User: What is the target, and where does the binder sit on it?

Target sequence: MNLTIYNNVINKLQKSKFRSSFKLKQKDIDYINEKGMSMIKRHAVDFINQKLAPANPENDGKQTPMKNHPVFIAMHACACCCRTCLYKWHKIPMNKELTKDEKNYIYGLLIYWIILEYKKHL

Starting binder sequence: NYTVPEARRIAEFLIGLFESFLPPSTEVRVRYYKRGGRLVADVNFLNKATGVRERLVFRIPLKPSEQ

In silico complex, binder last:
Amino acid sequence: MNLTIYNNVINKLQKSKFRSSFKLKQKDIDYINEKGMSMIKRHAVDFINQKLAPANPENDGKQTPMKNHPVFIAMHACACCCRTCLYKWHKIPMNKELTKDEKNYIYGLLIYWIILEYKKHL
Amino acid sequence: NYTVPEARRIAEFLIGLFESFLPPSTEVRVRYYKRGGRLVADVNFLNKATGVRERLVFRIPLKPSEQ
């Protein structure tokens, strides 16, 4: 794992007005504190496996009950919200199931982004 | 602002999240100290398989009575 890679990607994303508009607010920090670390990790893994990993994911234009979930916010901020975004921003090939390494890259980026946002509320 | 125990719990929480995406061969060392009205968690990671090192610092504001 190389934080330089993640820091570079996040810096690039912050140049986009759209991507930089996604932030965690105090209510999101309160949610993270209430639910705990294991819930955040589990939700990140579940969302990656269910919404991103298949070669041709089901249309995720429908919003889930967890629309404002910190992991969903992170996915939009990090351009990991759909396979087209993964291709454009992260060079992850479309039309193939995500590899273990690709899932791990996405997971680490989302969690690291959440950590950086959490720090802003300290 | 936080008590020292609260600040420790926050630091431990953030370190645990960070560890969740690190390789299992990663060694984690944390130093805690007070500076500038904050509890500082200076976290150093060593990937023993590759020799790569990473550092992350958390600065958590303390209540005046805790400083």
């Amino acid at each position: 794992m190389n934080l330089t890679i993640y820091n570079n990607v996040i810096n690039k994303l912050q140049k986009s007005k759209f991507r930089s508009s996604f932030k965690l607010k105090q209510k999101d920090i309160d949610y993270i504190n209430e639910k705990g670390m294991s819930m955040i990790k589990r939700h990140a893994v579940d969302f990656i496996n269910q919404k991103l990993a298949p070669a041709n994911p089901e249309n995720d234009g429908k919003q889930t009950p967890m629309k404002n979930h910190p992991v969903f916010i992170a996915m939009h901020a990090c351009a990991c919200c759909c396979r087209t975004c993964l291709y454009k921003w992260h060079k992850i090939p479309m039309n193939k199931e995500l590899t273990k390494d690709e899932k791990n890259y996405i997971y680490g980026l989302l969690i690291y982004w959440i950590i950086l946002e959490y720090k802003k509320h300290l | 602002n936080y008590t020292v125990p609260e600040a420790r719990r926050i630091a431990e929480f953030l370190i645990g999240l960070f560890e969740s995406f690190l390789p299992p061969s990663t060694e984690v060392r944390v130093r805690y100290y007070k500076r500038g009205g904050r509890l500082v968690a200076d976290v150093n990671f060593l990937n023993k398989a590759t020799g790569v090192r990473e550092r992350l610092v958390f600065r958590i504001p303390l209540k005046p009575s805790e400083q």

Model: The target is a DUF4186 domain-containing protein from Bacillota. Its site is mostly helical and largely hydrophobic, bringing together the N-terminus, Met37 and Lys41, and a stretch from Tyr107 to Leu122. The 67-residue minibinder meets it with its first helix and third strand. The structures and binding effects described here may be reasonable, but all are computed rather than measured.

User: What happens with Phe21 to Ile, in the binder's first helix?

Model: The mutant is predicted to bind more tightly and becomes the parent sequence. Phe21 lies against the target's Met1, Tyr6, Tyr107, Gly108, Ile111 and Tyr112, and Ile keeps all of these except Tyr6. A compact, branched side chain may fit against the target helix near Gly108 more easily than a ring.

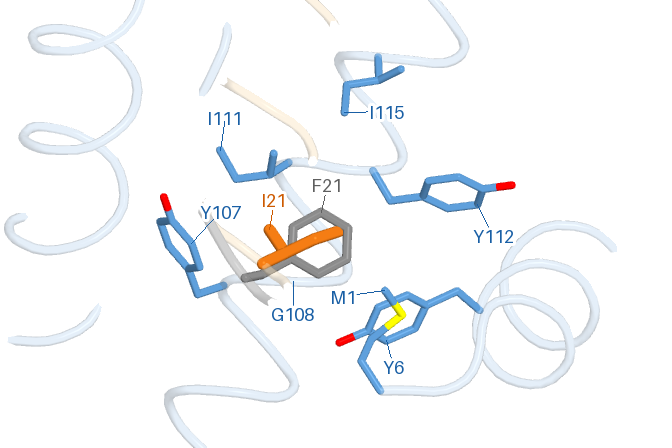
Phe21 to Ile, with the old side chain gray, the new one orange, and target residues including Tyr107, Gly108 and Tyr112 blue. These views use one predicted model apiece and draw its polar contacts as dashes; the discussion ignores those that don't recur across predictions.

User: And Leu17 to Phe, one helical turn away?

Model: It underperforms in silico, so Leu stays. Leu17 touches the target's Met37, Ile111 and Ile115. Phe also reaches Ile40, Lys41 and Ile114 there, but binder Ser20 loses its hydrogen bond to target Tyr107. The ring may gain its contacts by nudging the binder helix out of place.

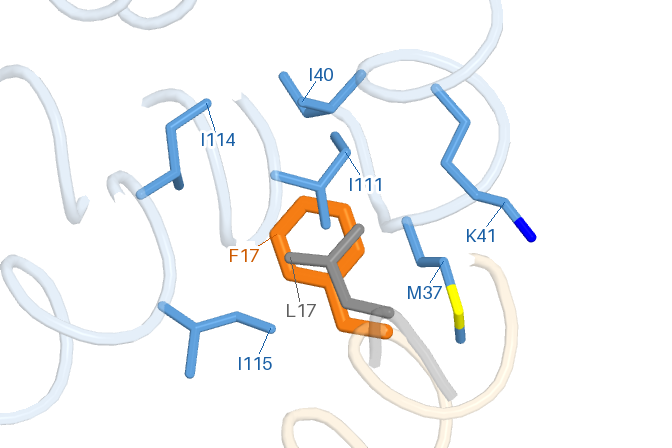
Leu17 to Phe, with target Met37, Ile40, Lys41, Ile111, Ile114 and Ile115.

User: What about Leu22 to Tyr, in the loop after that helix?

Model: Predicted binding is about the same, and the swap is not kept. Either side chain rests on target Met1, so the ring finds no new partner. Binder Ile21 loses contact with target Tyr107, and binder Val57 its backbone hydrogen bond to target Lys119, without a clear cost.

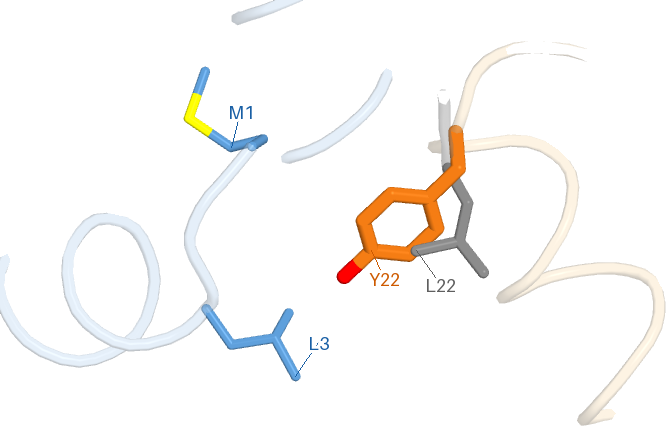
Leu22 to Tyr, beside target Met1 and Leu3.

User: How does Val57 to Trp fare on the third strand?

Model: It comes out level in silico, and Val remains. Both residues hydrogen-bond to target Lys119 through their backbone, which probably explains why a much larger side chain matters so little.

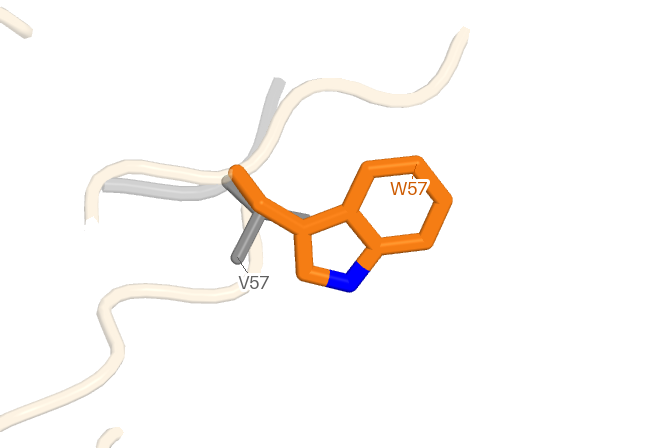
Val57 to Trp, with no target residue near enough to draw.

User: And Phe45 to Met, on the second strand?

Model: This is a predicted gain, and Met45 joins Ile21 in the parent sequence. Neither Phe nor Met touches the target consistently at this stage, and binder Leu17 loses contact with target Ile111, so the contacts do not explain it. Flexible Met might let the binder's own core settle differently.

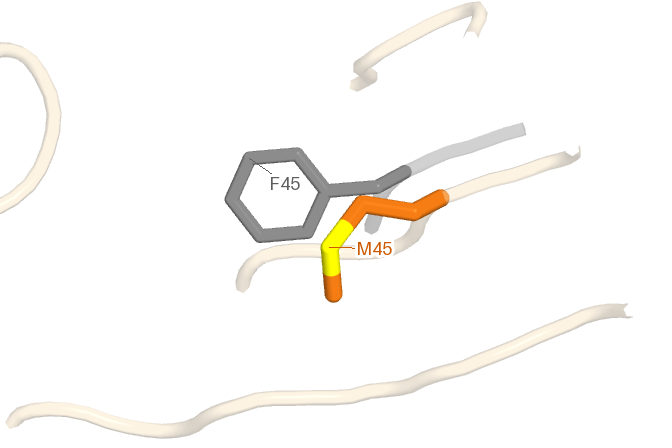
Phe45 to Met, with no target residue close enough to show.

User: What do Ile21 to Leu and Arg59 to Val do together?

Model: They are predicted to weaken binding, and neither is kept. Leu21 picks up target Met1 but gives up Tyr107, while binder Phe18 gains target Tyr112. On the third strand, position 59 only grazes target Leu122 as Arg or Val. Ile's shape may suit its pocket better, but the loss cannot be assigned to either swap.

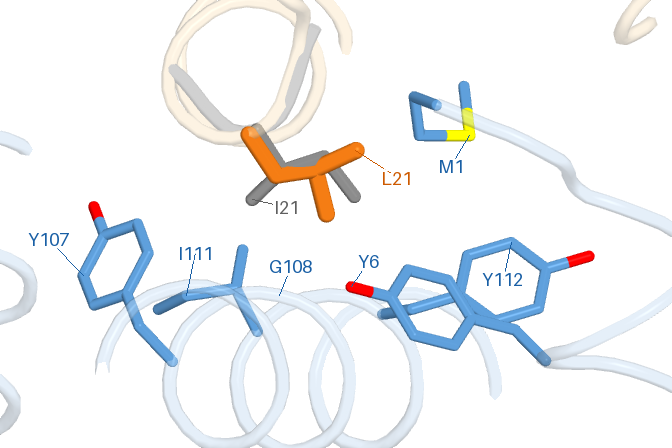
Ile21 to Leu, among target residues including Met1, Tyr107, Ile111 and Tyr112.

User: How about Phe13 to Trp in the helix, with Glu54 to Val on the third strand?

Model: The pair gives a large predicted loss and is dropped. Trp13 retains the target's Ile32, Met37 and Tyr118 but loses Gly36. Val54 still touches target Leu3, but leaves Asn2 and cannot make Glu's hydrogen bond to the Leu3 backbone. Other contacts shift too, with binder Phe18 and Pro23 leaving target Met1. The bulkier ring, the missing hydrogen bond or both could be responsible.

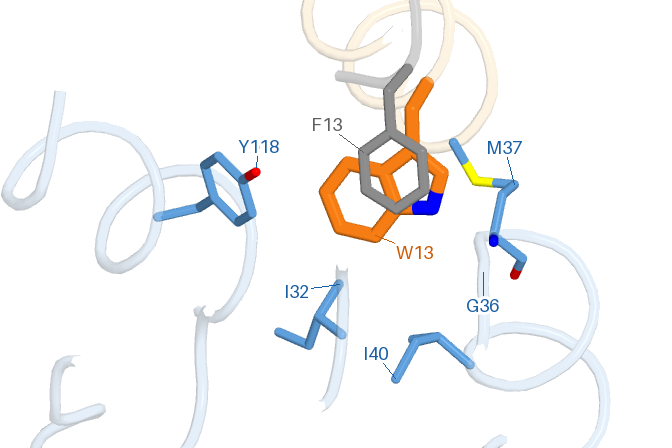
Phe13 to Trp, with target Ile32, Gly36, Met37, Ile40 and Tyr118.

User: What does Leu14 to Phe do in the helix?

Model: It is predicted to destabilize the complex greatly, so the parent sequence stands. Leu14 leans on target Tyr118, and Phe extends to Ile115 and Leu122 as well. Meanwhile binder Ile10 loses target Leu122, and binder Phe13 loses target Tyr118, suggesting that the ring crowds out its neighbours.

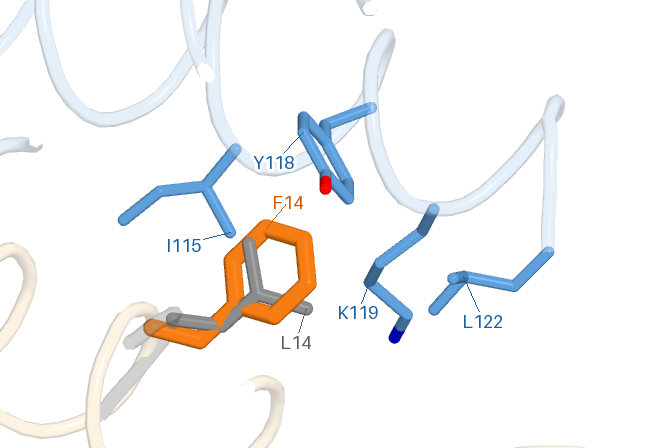
Leu14 to Phe, facing target Ile115, Tyr118, Lys119 and Leu122.

User: And Leu17 to Ile?

Model: This mutant is predicted to bind more weakly and is set aside. In the current parent sequence, Leu17 reaches the target's Met37, Lys41 and Ile115. Ile misses Lys41, and binder Ile10 loses target Leu122. Since the two side chains are equal in size, the position of the branch probably matters.

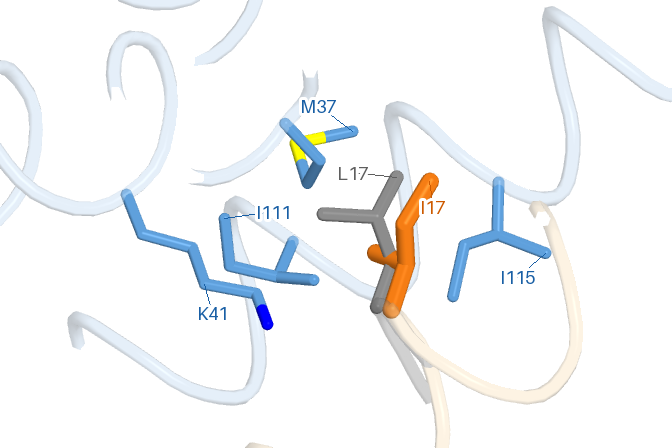
Leu17 to Ile, near target Met37, Lys41, Ile111 and Ile115.

User: What about Leu14 to Met?

Model: The result is a predicted loss, and Leu is retained. Met keeps target Tyr118 and adds Leu122, while binder Phe18 gains target Tyr112, so the contacts offer no obvious cause. Like Phe at this position, Met may reach farther than the space comfortably allows.

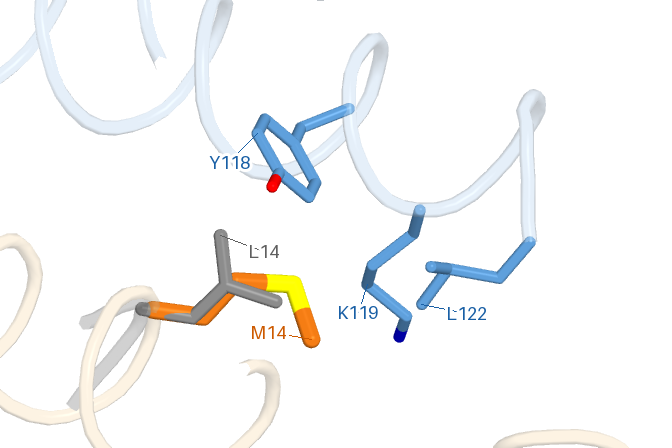
Leu14 to Met, alongside target Tyr118, Lys119 and Leu122.

User: How does Leu17 to Tyr compare with the parent sequence?

Model: It underperforms in silico by a wide margin and is discarded. Tyr keeps the target's Met37 and Ile115 and adds Ile40, Ile111 and Ile114, but loses Lys41. Binder Ile10 also parts from target Leu122. The ring probably strains the fit as Phe does, and placing a hydroxyl among hydrophobic side chains may add to the cost.

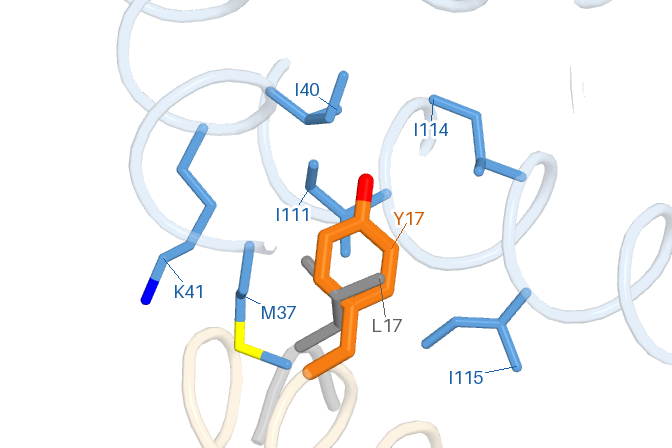
Leu17 to Tyr, among target residues including Met37, Ile40, Ile114 and Ile115.

User: And Leu17 to Lys combined with Phe58 to Asp, on the third strand?

Model: Binding is predicted to weaken sharply, so neither swap carries forward. In the parent sequence, Leu17 covers target Met37, Lys41 and Ile115, and Phe58 covers target Ile115 and Lys119. The mutant cannot be placed reliably on the target, leaving its contacts unknown. Burying charges on this hydrophobic surface is probably costly, though the two effects cannot be separated.

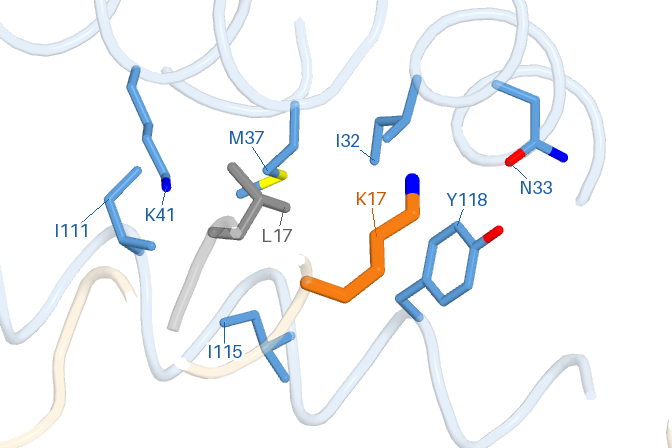
Leu17 to Lys, with target residues including Met37, Lys41, Ile111 and Ile115.

User: What happens with Phe13 to Pro and Phe18 to Leu, both in the helix?

Model: Together they are predicted to stabilize the complex, and both enter the parent sequence. Pro13 keeps only target Met37, giving up Ile32, Gly36 and Tyr118. Leu18 holds target Leu3 and Ile115 but leaves Met1. Nearby, binder Leu14, Leu17 and Ile21 gain the target's Met37, Ile111 and Tyr6 respectively, while binder Ile10 and Leu22 lose target Leu122 and Met1. Less bulk may let the middle of the helix seat better, but this mutant alone cannot show which swap matters.

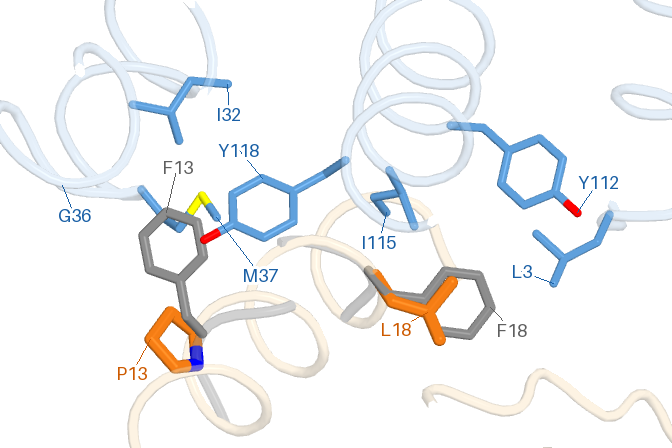
Phe18 to Leu and Phe13 to Pro, with target residues including Leu3, Met37, Ile115 and Tyr118.

User: What about Gly37 to Ser, in a binder loop?

Model: There is essentially no predicted change, and Gly stays. Neither residue makes lasting contact with the target, so the added hydroxyl appears to have no partner there.

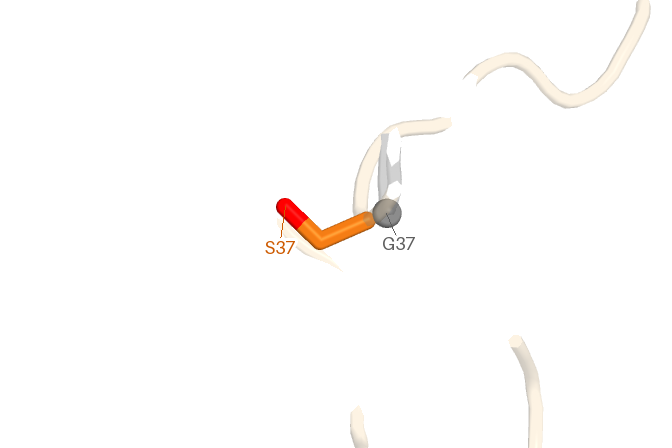
Binder Gly37 to Ser, with no target residue within drawing range.

User: And Val52 to Gln, on the third strand?

Model: The mutant roughly matches the parent sequence in silico and is not adopted. Val only brushes target Asn2, whereas Gln hydrogen-bonds to it. Such a bond may do little more than replace those both groups would make with water.

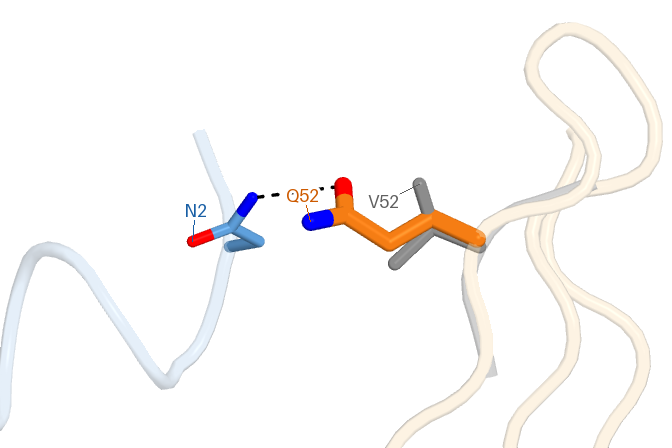
Val52 to Gln, next to target Asn2.

User: What does Pro13 to Phe do, with Leu18 in place?

Model: Predicted binding hardly moves, so Pro remains. Phe regains the target's Ile32, Gly36 and Tyr118, and binder Ile10 and Ser20 pick up target Tyr118 and Lys41. In exchange, binder Leu14, Leu56 and Phe58 lose target Met37, Lys119 and Leu122. Because either residue serves at position 13, the earlier paired gain most likely comes from Leu18.

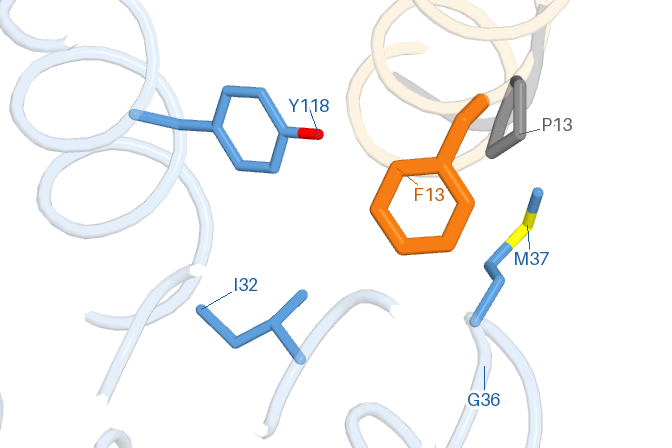
Pro13 to Phe, beside target Ile32, Gly36, Met37 and Tyr118.

User: How does Leu18 to Tyr fare?

Model: It is predicted to bind far more weakly, and Leu is kept. Tyr touches the same target residues, Leu3 and Ile115. However, binder Ile21 loses target Tyr6, binder Met45 loses a contact it now has with target Leu3, and binder Glu54 loses a hydrogen bond to target Thr4. The ring may push the target's N-terminal helix away, which would also fit Leu's apparent advantage over Phe.

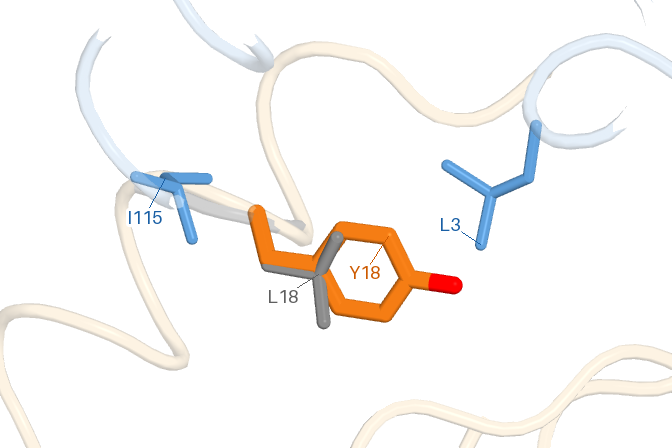
Leu18 to Tyr, with target Leu3 and Ile115.

User: Which design comes out best overall, and what does this target want from a binder?

Model: The best carries Phe13 to Pro, Phe18 to Leu, Phe21 to Ile and Phe45 to Met, and it far outperforms the start in silico.

Its sequence: NYTVPEARRIAEPLIGLLESILPPSTEVRVRYYKRGGRLVADVNMLNKATGVRERLVFRIPLKPSEQ

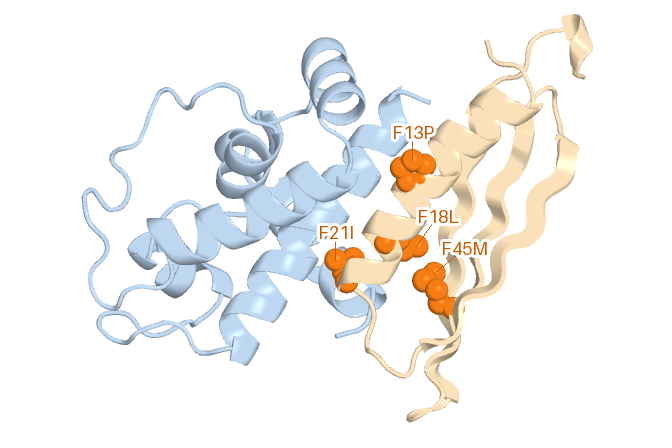
The final complex, with the target pale blue, the binder pale orange and the side chains that differ from the start as orange spheres.

The predictions favor a binder helix with medium-sized aliphatic side chains. Leu14 meets target Met37 and Tyr118, Leu17 spans target Met37, Lys41, Ile111 and Ile115, Leu18 covers target Leu3 and Ile115, and Ile21 sits among the target tyrosines around Gly108. Met is preferred to Phe at binder position 45, while position 13 accepts Pro or Phe.

In the modelled complex, binder Ser20 hydrogen-bonds to target Tyr107, Glu54 to target Leu3 and Thr4, and the Val57 backbone to target Lys119. Binder Phe58 lies across target Ile115, Lys119 and Leu122. These contacts look worth preserving, though no mutant isolates their value.

The predictions disfavor aromatic rings at binder positions 14, 17, 18 and 21, even the milder Met14 and Ile17, and charges placed together at 17 and 58. The swaps at 22, 37, 52 and 57 make little difference. What they favor is a close fit of side-chain shape along the helix, even where a larger residue would touch more of the target.